# Changing a minibinder against an IPT/TIG domain protein

The binder covers a strand edge and an adjoining, largely hydrophobic surface on an IPT/TIG domain-containing protein from Streptomyces platensis.

Target sequence: MPISPNQGSPGGGFAATLTGTGLAGATVVRFGSKPATVTASSPTPVSVVAPSGAGVVDTTVTTPGGTSNPVPFYYVLPPVILDVSPTSGPLAGGSTVTVTGRLLYLL

Starting binder, 68 residues: DRMIDFTAILQLPKPYPDARKYAIKFITNMLTGEELEKIVKELEKNGKVVFYKNDFDGDLVRVEMTKN

Folding the sequences together gives this model.
Amino acid sequence: MPISPNQGSPGGGFAATLTGTGLAGATVVRFGSKPATVTASSPTPVSVVAPSGAGVVDTTVTTPGGTSNPVPFYYVLPPVILDVSPTSGPLAGGSTVTVTGRLLYLL
Amino acid sequence: DRMIDFTAILQLPKPYPDARKYAIKFITNMLTGEELEKIVKELEKNGKVVFYKNDFDGDLVRVEMTKN
């Protein structure tokens, strides 16, 4: 049962989807101990709003038929983009772009 | 938490009217995806990693990242 994205901000509030088989009638989606808000339910995908959290948690879908296998979800901060060069000018195929940034990483 | 200052050089697969927006989107997706742990390991071990990754259109992008 994949989850997309499988990483996200500790503050939550972003959309995620769970794909797989047997997800019809999802009643609860959990990110660790916290329930997620289900925004759309179908046999696949099941769409949710991720809750806040920290670290690595198991995500599960519960239906009347039972609870799915767990799939890990990682709470991480997105990278901070500090600069992108060039900032202007014609960019043909094969051109290069240089990005500098700061990677914040919990794993 | 861990923190790495990086420089990433992308070879663009085709022209883009907003290469800055493209690069930010591509790098953010790459560094919040499943490859993050491998990239961090290589940067910490070697200071540099070079690889290819498909973008959102399926085009192949050469990525060279350096730990600053």

The binder's first strand pairs with target residues G94 to Y105, while its first helix lies over target I81, V84, L91, V97 and V99. All structures and binding effects here come from computation, not experiment. Each variant changes the running best, initially the starting binder, and is compared with it.

## Q11->T

What does threonine do in the binder's first strand?

Result: The calculation is indifferent. Q11 grazes target S95 and T96, whereas the strand-friendly threonine rests against G94. The change is not kept.

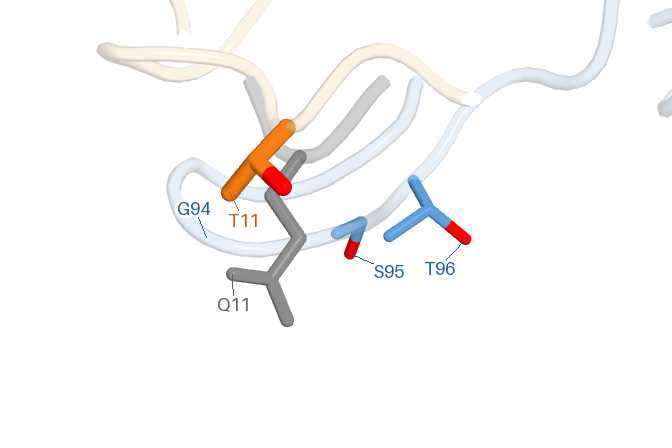
Q11->T near target G94, S95 and T96, with the old side chain gray, the new one orange and target residues blue. Dashes in these pictures mark polar contacts in a single prediction; only those that persist from model to model count as bonds in the text.

## K48->R

What happens with arginine in the second strand?

Result: Neither version is favored. Both are positively charged, and neither keeps contact with the target. K48 stays.

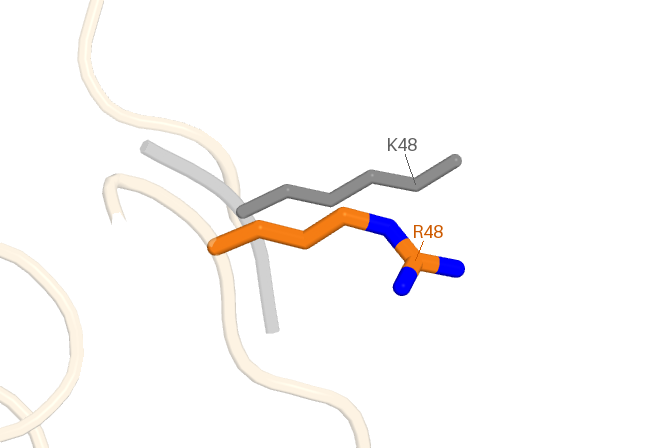
K48->R, with no target residue near enough to draw.

## A23->V

How does valine fare in the first helix?

Result: The calculation sees a tie. Alanine touches target V97, and valine also reaches V99, but binder I27 loses V99. Hydrophobic contact seems merely redistributed, and A23 stays.

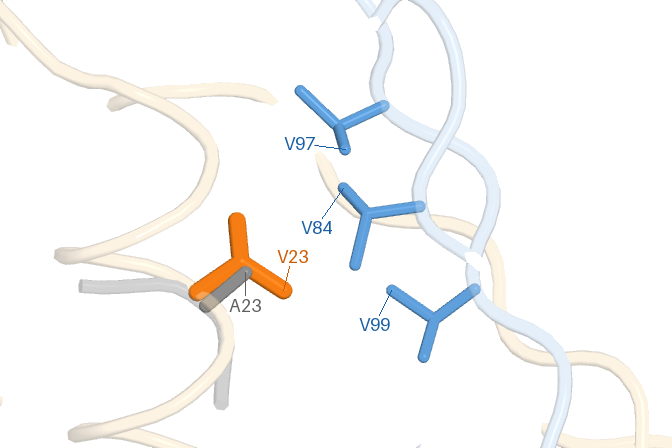
A23->V near target V84, V97 and V99.

## Q11->T/Y22->D

What follows from pairing strand threonine with aspartate in the first helix?

Result: The pair is neutral in the calculation. T11 again meets target G94, and neither tyrosine nor aspartate at 22 holds a target contact. The running best stands.

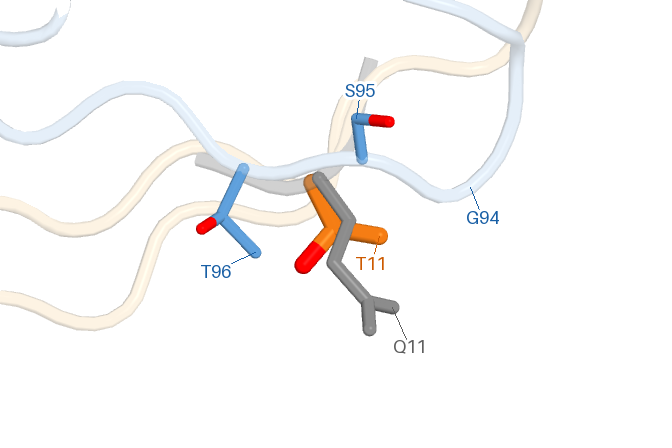
Q11->T near target G94, S95 and T96.

## K14->L

What does leucine do in the loop after the first strand?

Result: No preference emerges. Lysine skims target G93, and leucine only brushes G93 and G94, which offer no side chains to nestle against. K14 stays.

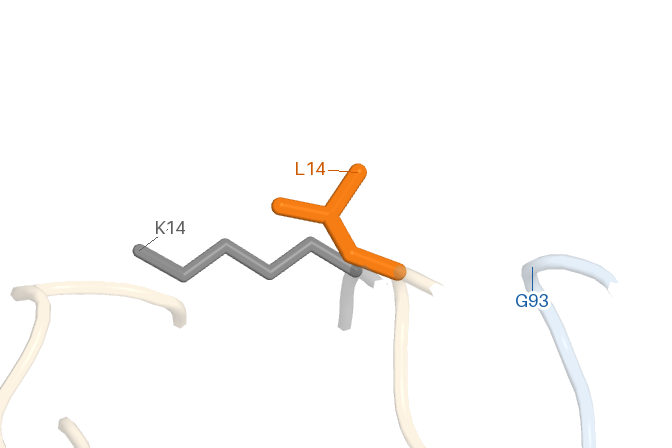
K14->L near target G93.

## A19->K/A23->T

How do lysine and threonine fare in the first helix?

Result: This variant is strongly disfavored by the calculation and is dropped. The alanines touch target L91 and V97 respectively, but the variant cannot be placed reliably. Polar groups may suit this hydrophobic surface poorly. Valine's tolerance at 23 argues against size alone there, though neither change is isolated.

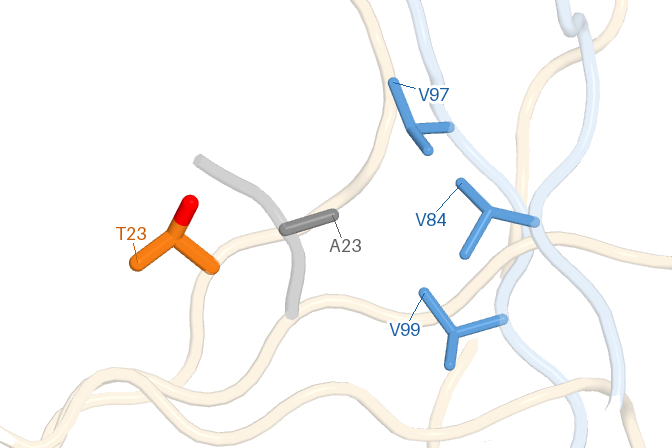
A23->T near target V84, V97 and V99, with the variant overlaid on the earlier pose.

## T7->L/L31->Q

What comes of leucine in the first strand and glutamine between the helices?

Result: The calculation favors neither design. L7 adds target T98 to threonine's contact with T100. Q31 gives up leucine's contacts with target P79 and L103, while its backbone hydrogen-bonds to target Q7. Gains and losses may cancel, and neither change is kept.

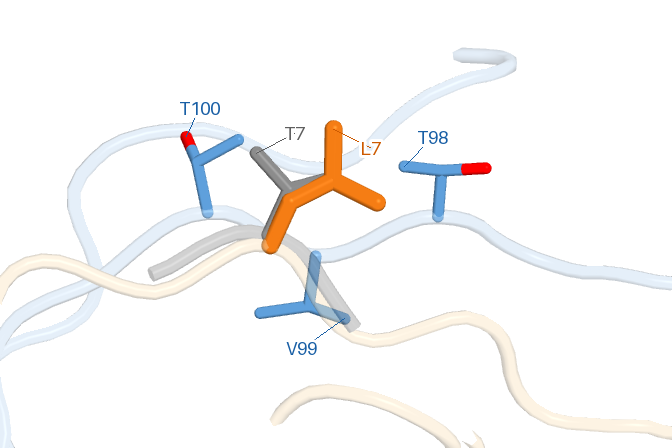
T7->L near target T98, V99 and T100.

## L10->F/L12->F

How does the first strand respond to two phenylalanines?

Result: The prediction holds level. Both positions retain their backbone hydrogen bonds. F10 adds target V99, while F12 keeps side-chain contact with V97 but not S95. The rings apparently fit without benefit, so the leucines stay.

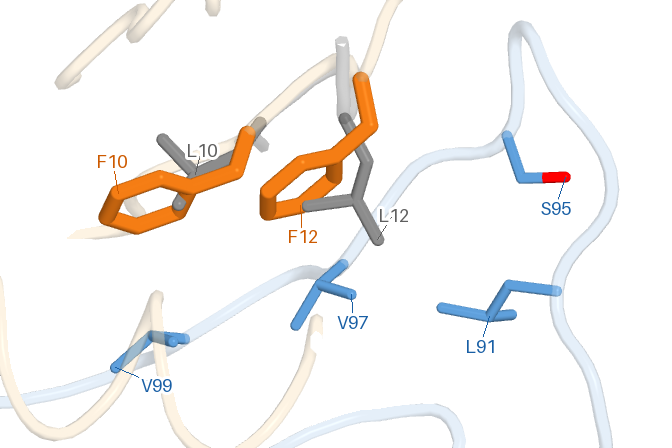
L10->F/L12->F near target L91, S95, V97 and V99.

## R2->Y

What does tyrosine do at the start of the first strand?

Result: It is neither favored nor disfavored. Both residues lie against target Y105 and pair with its backbone, suggesting that the charge is dispensable. R2 stays.

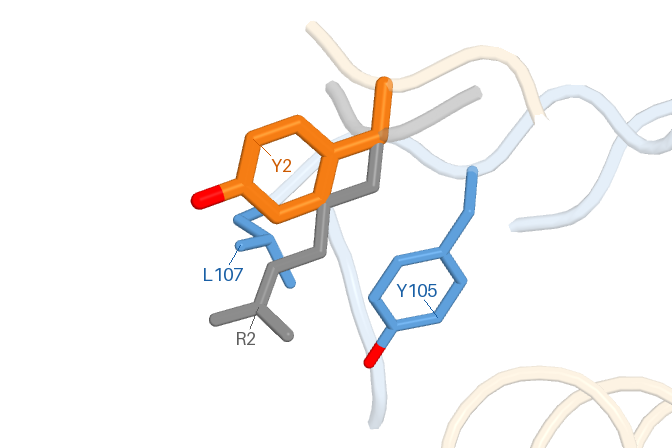
R2->Y near target Y105 and L107.

## I4->N/F6->T

How do asparagine and threonine fare in the first strand?

Result: The calculation disfavors the pair, which is discarded. I4 pairs with the backbone of target L103, and F6 pairs with G101 while covering G101, R102 and L103. The variant's position is uncertain. Losing hydrophobic bulk is a plausible cause, but the two effects cannot be separated.

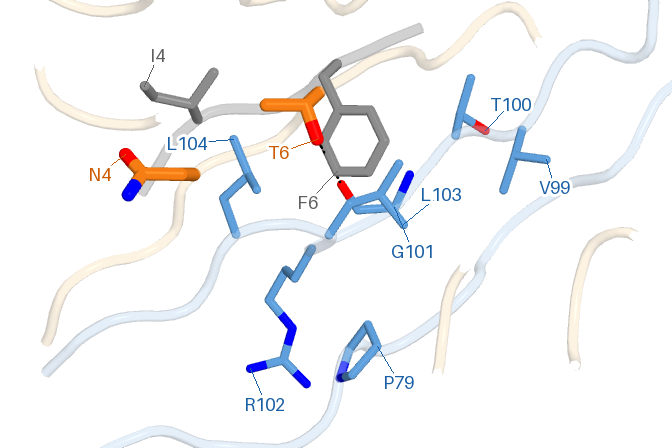
I4->N/F6->T near target P79 and V99 through L104.

## R20->H

What happens with histidine in the first helix?

Result: The calculation calls it even. Both side chains touch target V84. Histidine adds T87 and hydrogen-bonds to that backbone instead of V84's, apparently an equal trade. R20 stays.

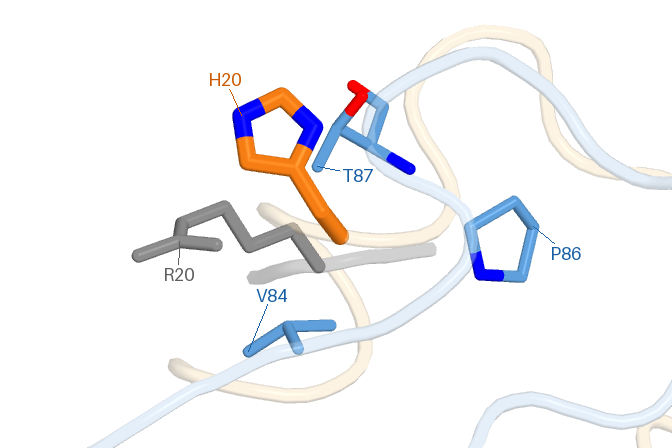
R20->H near target V84, P86 and T87.

## L10->F/L12->V

What follows when one strand leucine grows and another shrinks?

Result: Neither design is favored over the other. F10 adds side-chain contact with target V97 and V99, while V12 touches L91 in place of S95 and V97. Backbone pairing persists, so this stretch seems to accept varied hydrophobic shapes. The running best remains.

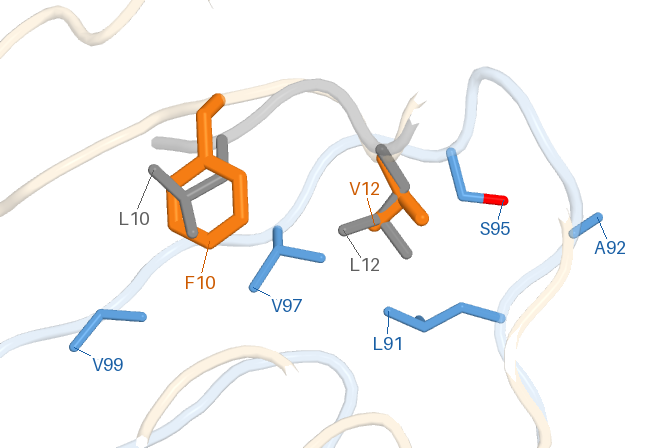
L10->F/L12->V near target L91, A92, S95, V97 and V99.

## T28->E

How does glutamate fare late in the first helix?

Result: The change makes little difference to the calculation. Threonine grazes target P79 and I81, and glutamate also brushes P78. None offers a complementary charge, and T28 stays.

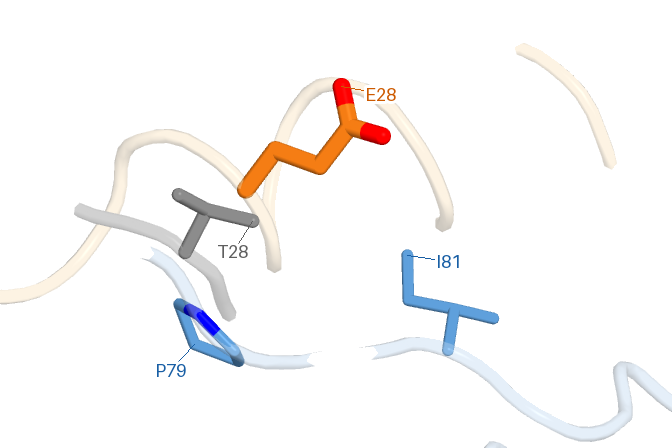
T28->E near target P79 and I81.

## F6->L/A8->M

What do leucine and methionine do in the first strand?

Result: The variant is disfavored by the calculation and is set aside. F6 covers target G101 to L103, and A8 pairs with V99's backbone, but no dependable pose emerges for their replacements. Both are hydrophobic, so shape may be at fault: the lost ring, crowding at 8, or both.

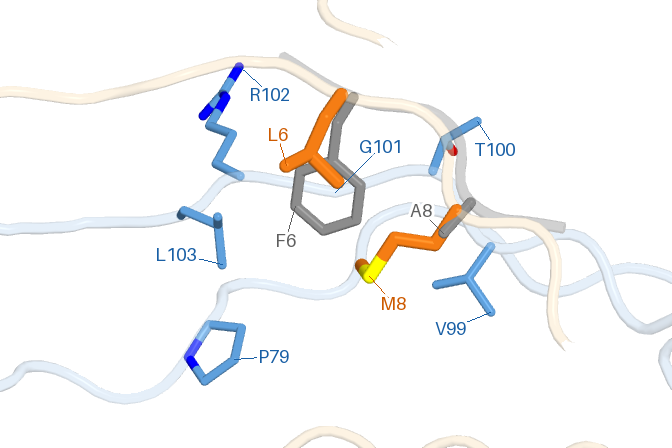
F6->L/A8->M near target P79 and V99 through L103.

## Q11->T/E37->L

What comes of strand threonine together with leucine in the second helix?

Result: The calculation strongly favors this variant, and it becomes the running best. T11 meets target G94 as before. E37 only skims target L107, whereas L37 settles against G55, Y74 and V76, a nonpolar patch well suited to leucine.

Because Q11->T alone is neutral, L37 probably drives the gain, although it is never tried without T11. Binder E34 also meets target Y74, but it does so in several neutral variants too.

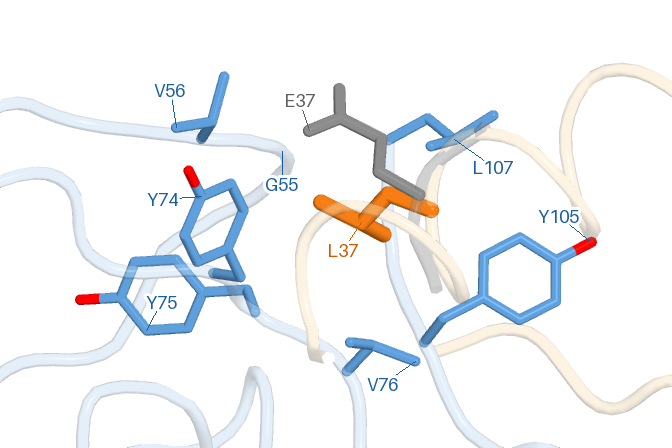
E37->L near target G55, Y74, V76 and L107, with the old binder overlaid on the new pose.

## Y22->D

How does aspartate fare in the first helix alongside T11 and L37?

Result: It is favored by the calculation and joins the running best. Neither residue at 22 keeps a target contact, though binder R20 gains a hydrogen bond to the backbone of target P86. Any effect is presumably indirect, and the contacts do not establish its cause. The same change is neutral with T11 alone, so context appears to matter.

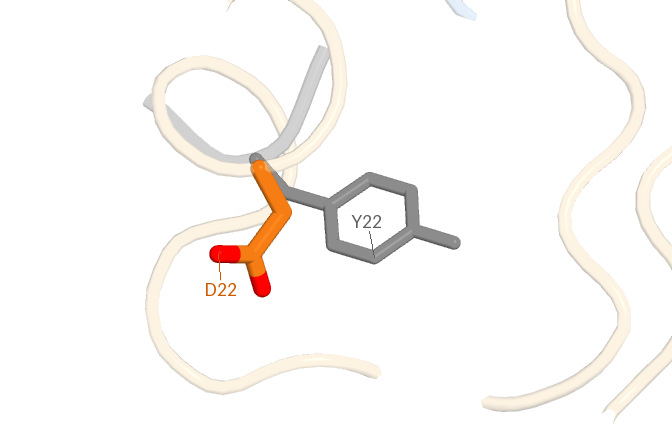
Y22->D, with no target residue near enough to draw.

## F6->Y/E44->G

What happens with tyrosine in the first strand and glycine in the second helix?

Result: The pair is disfavored by the calculation, and the running best is retained. Y6 keeps phenylalanine's contacts, adds target V99 and T100, and hydrogen-bonds to V80's backbone. G44 loses glutamate's packing and hydrogen bond with target Y105, and glycine tends to loosen helices. That loss may outweigh the new contacts, but burying tyrosine's hydroxyl could also carry a cost.

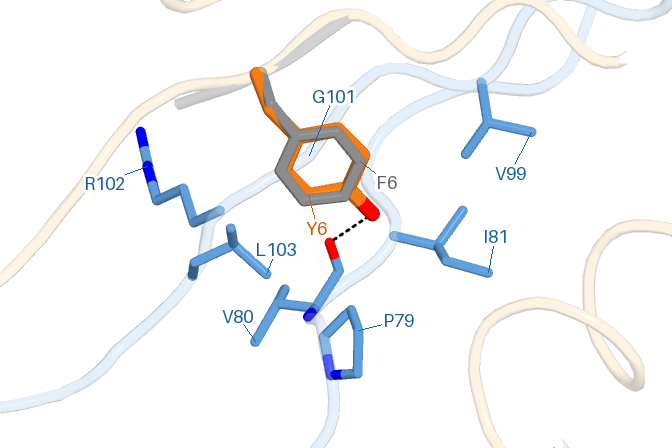
F6->Y near target P79, V80, I81, V99 and G101 through L103.

## The final design

The overall best carries Q11->T/Y22->D/E37->L. It is strongly favored over the starting binder, with a confidently predicted interface.

Final sequence: DRMIDFTAILTLPKPYPDARKDAIKFITNMLTGEELLKIVKELEKNGKVVFYKNDFDGDLVRVEMTKN

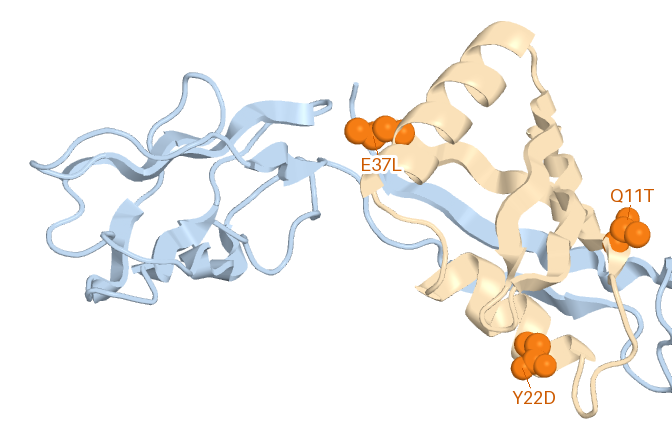
The final complex, with the target pale blue, the binder pale orange and the changed side chains as orange spheres.

## What this target wants

The predictions favor a strand that pairs through binder positions 2, 4, 6, 8, 10 and 12 with target Y105 back to S95, with binder D5 forming a salt bridge to target R102. Keep hydrophobic I4, aromatic F6 and small A8, since every variant altering them is disfavored, albeit always with a second change. Positions 10 and 12 accept several hydrophobic shapes.

In the first helix, the favored design places nonpolar A23, I24 and I27 over target I81, V84, V97 and V99, with R20 hydrogen-bonding to the nearby backbone. Aspartate is preferred at 22 once L37 is present. In the second helix, leucine at 37 against target G55, Y74 and V76 is the likeliest source of the largest predicted gain. Binder L36 and V40 extend that hydrophobic face, and E44 hydrogen-bonds to target Y105.

The predictions argue against making both 19 and 23 polar, replacing I4 and F6 with small polar residues, reshaping 6 and 8 to leucine and methionine, or combining tyrosine at 6 with glycine at 44.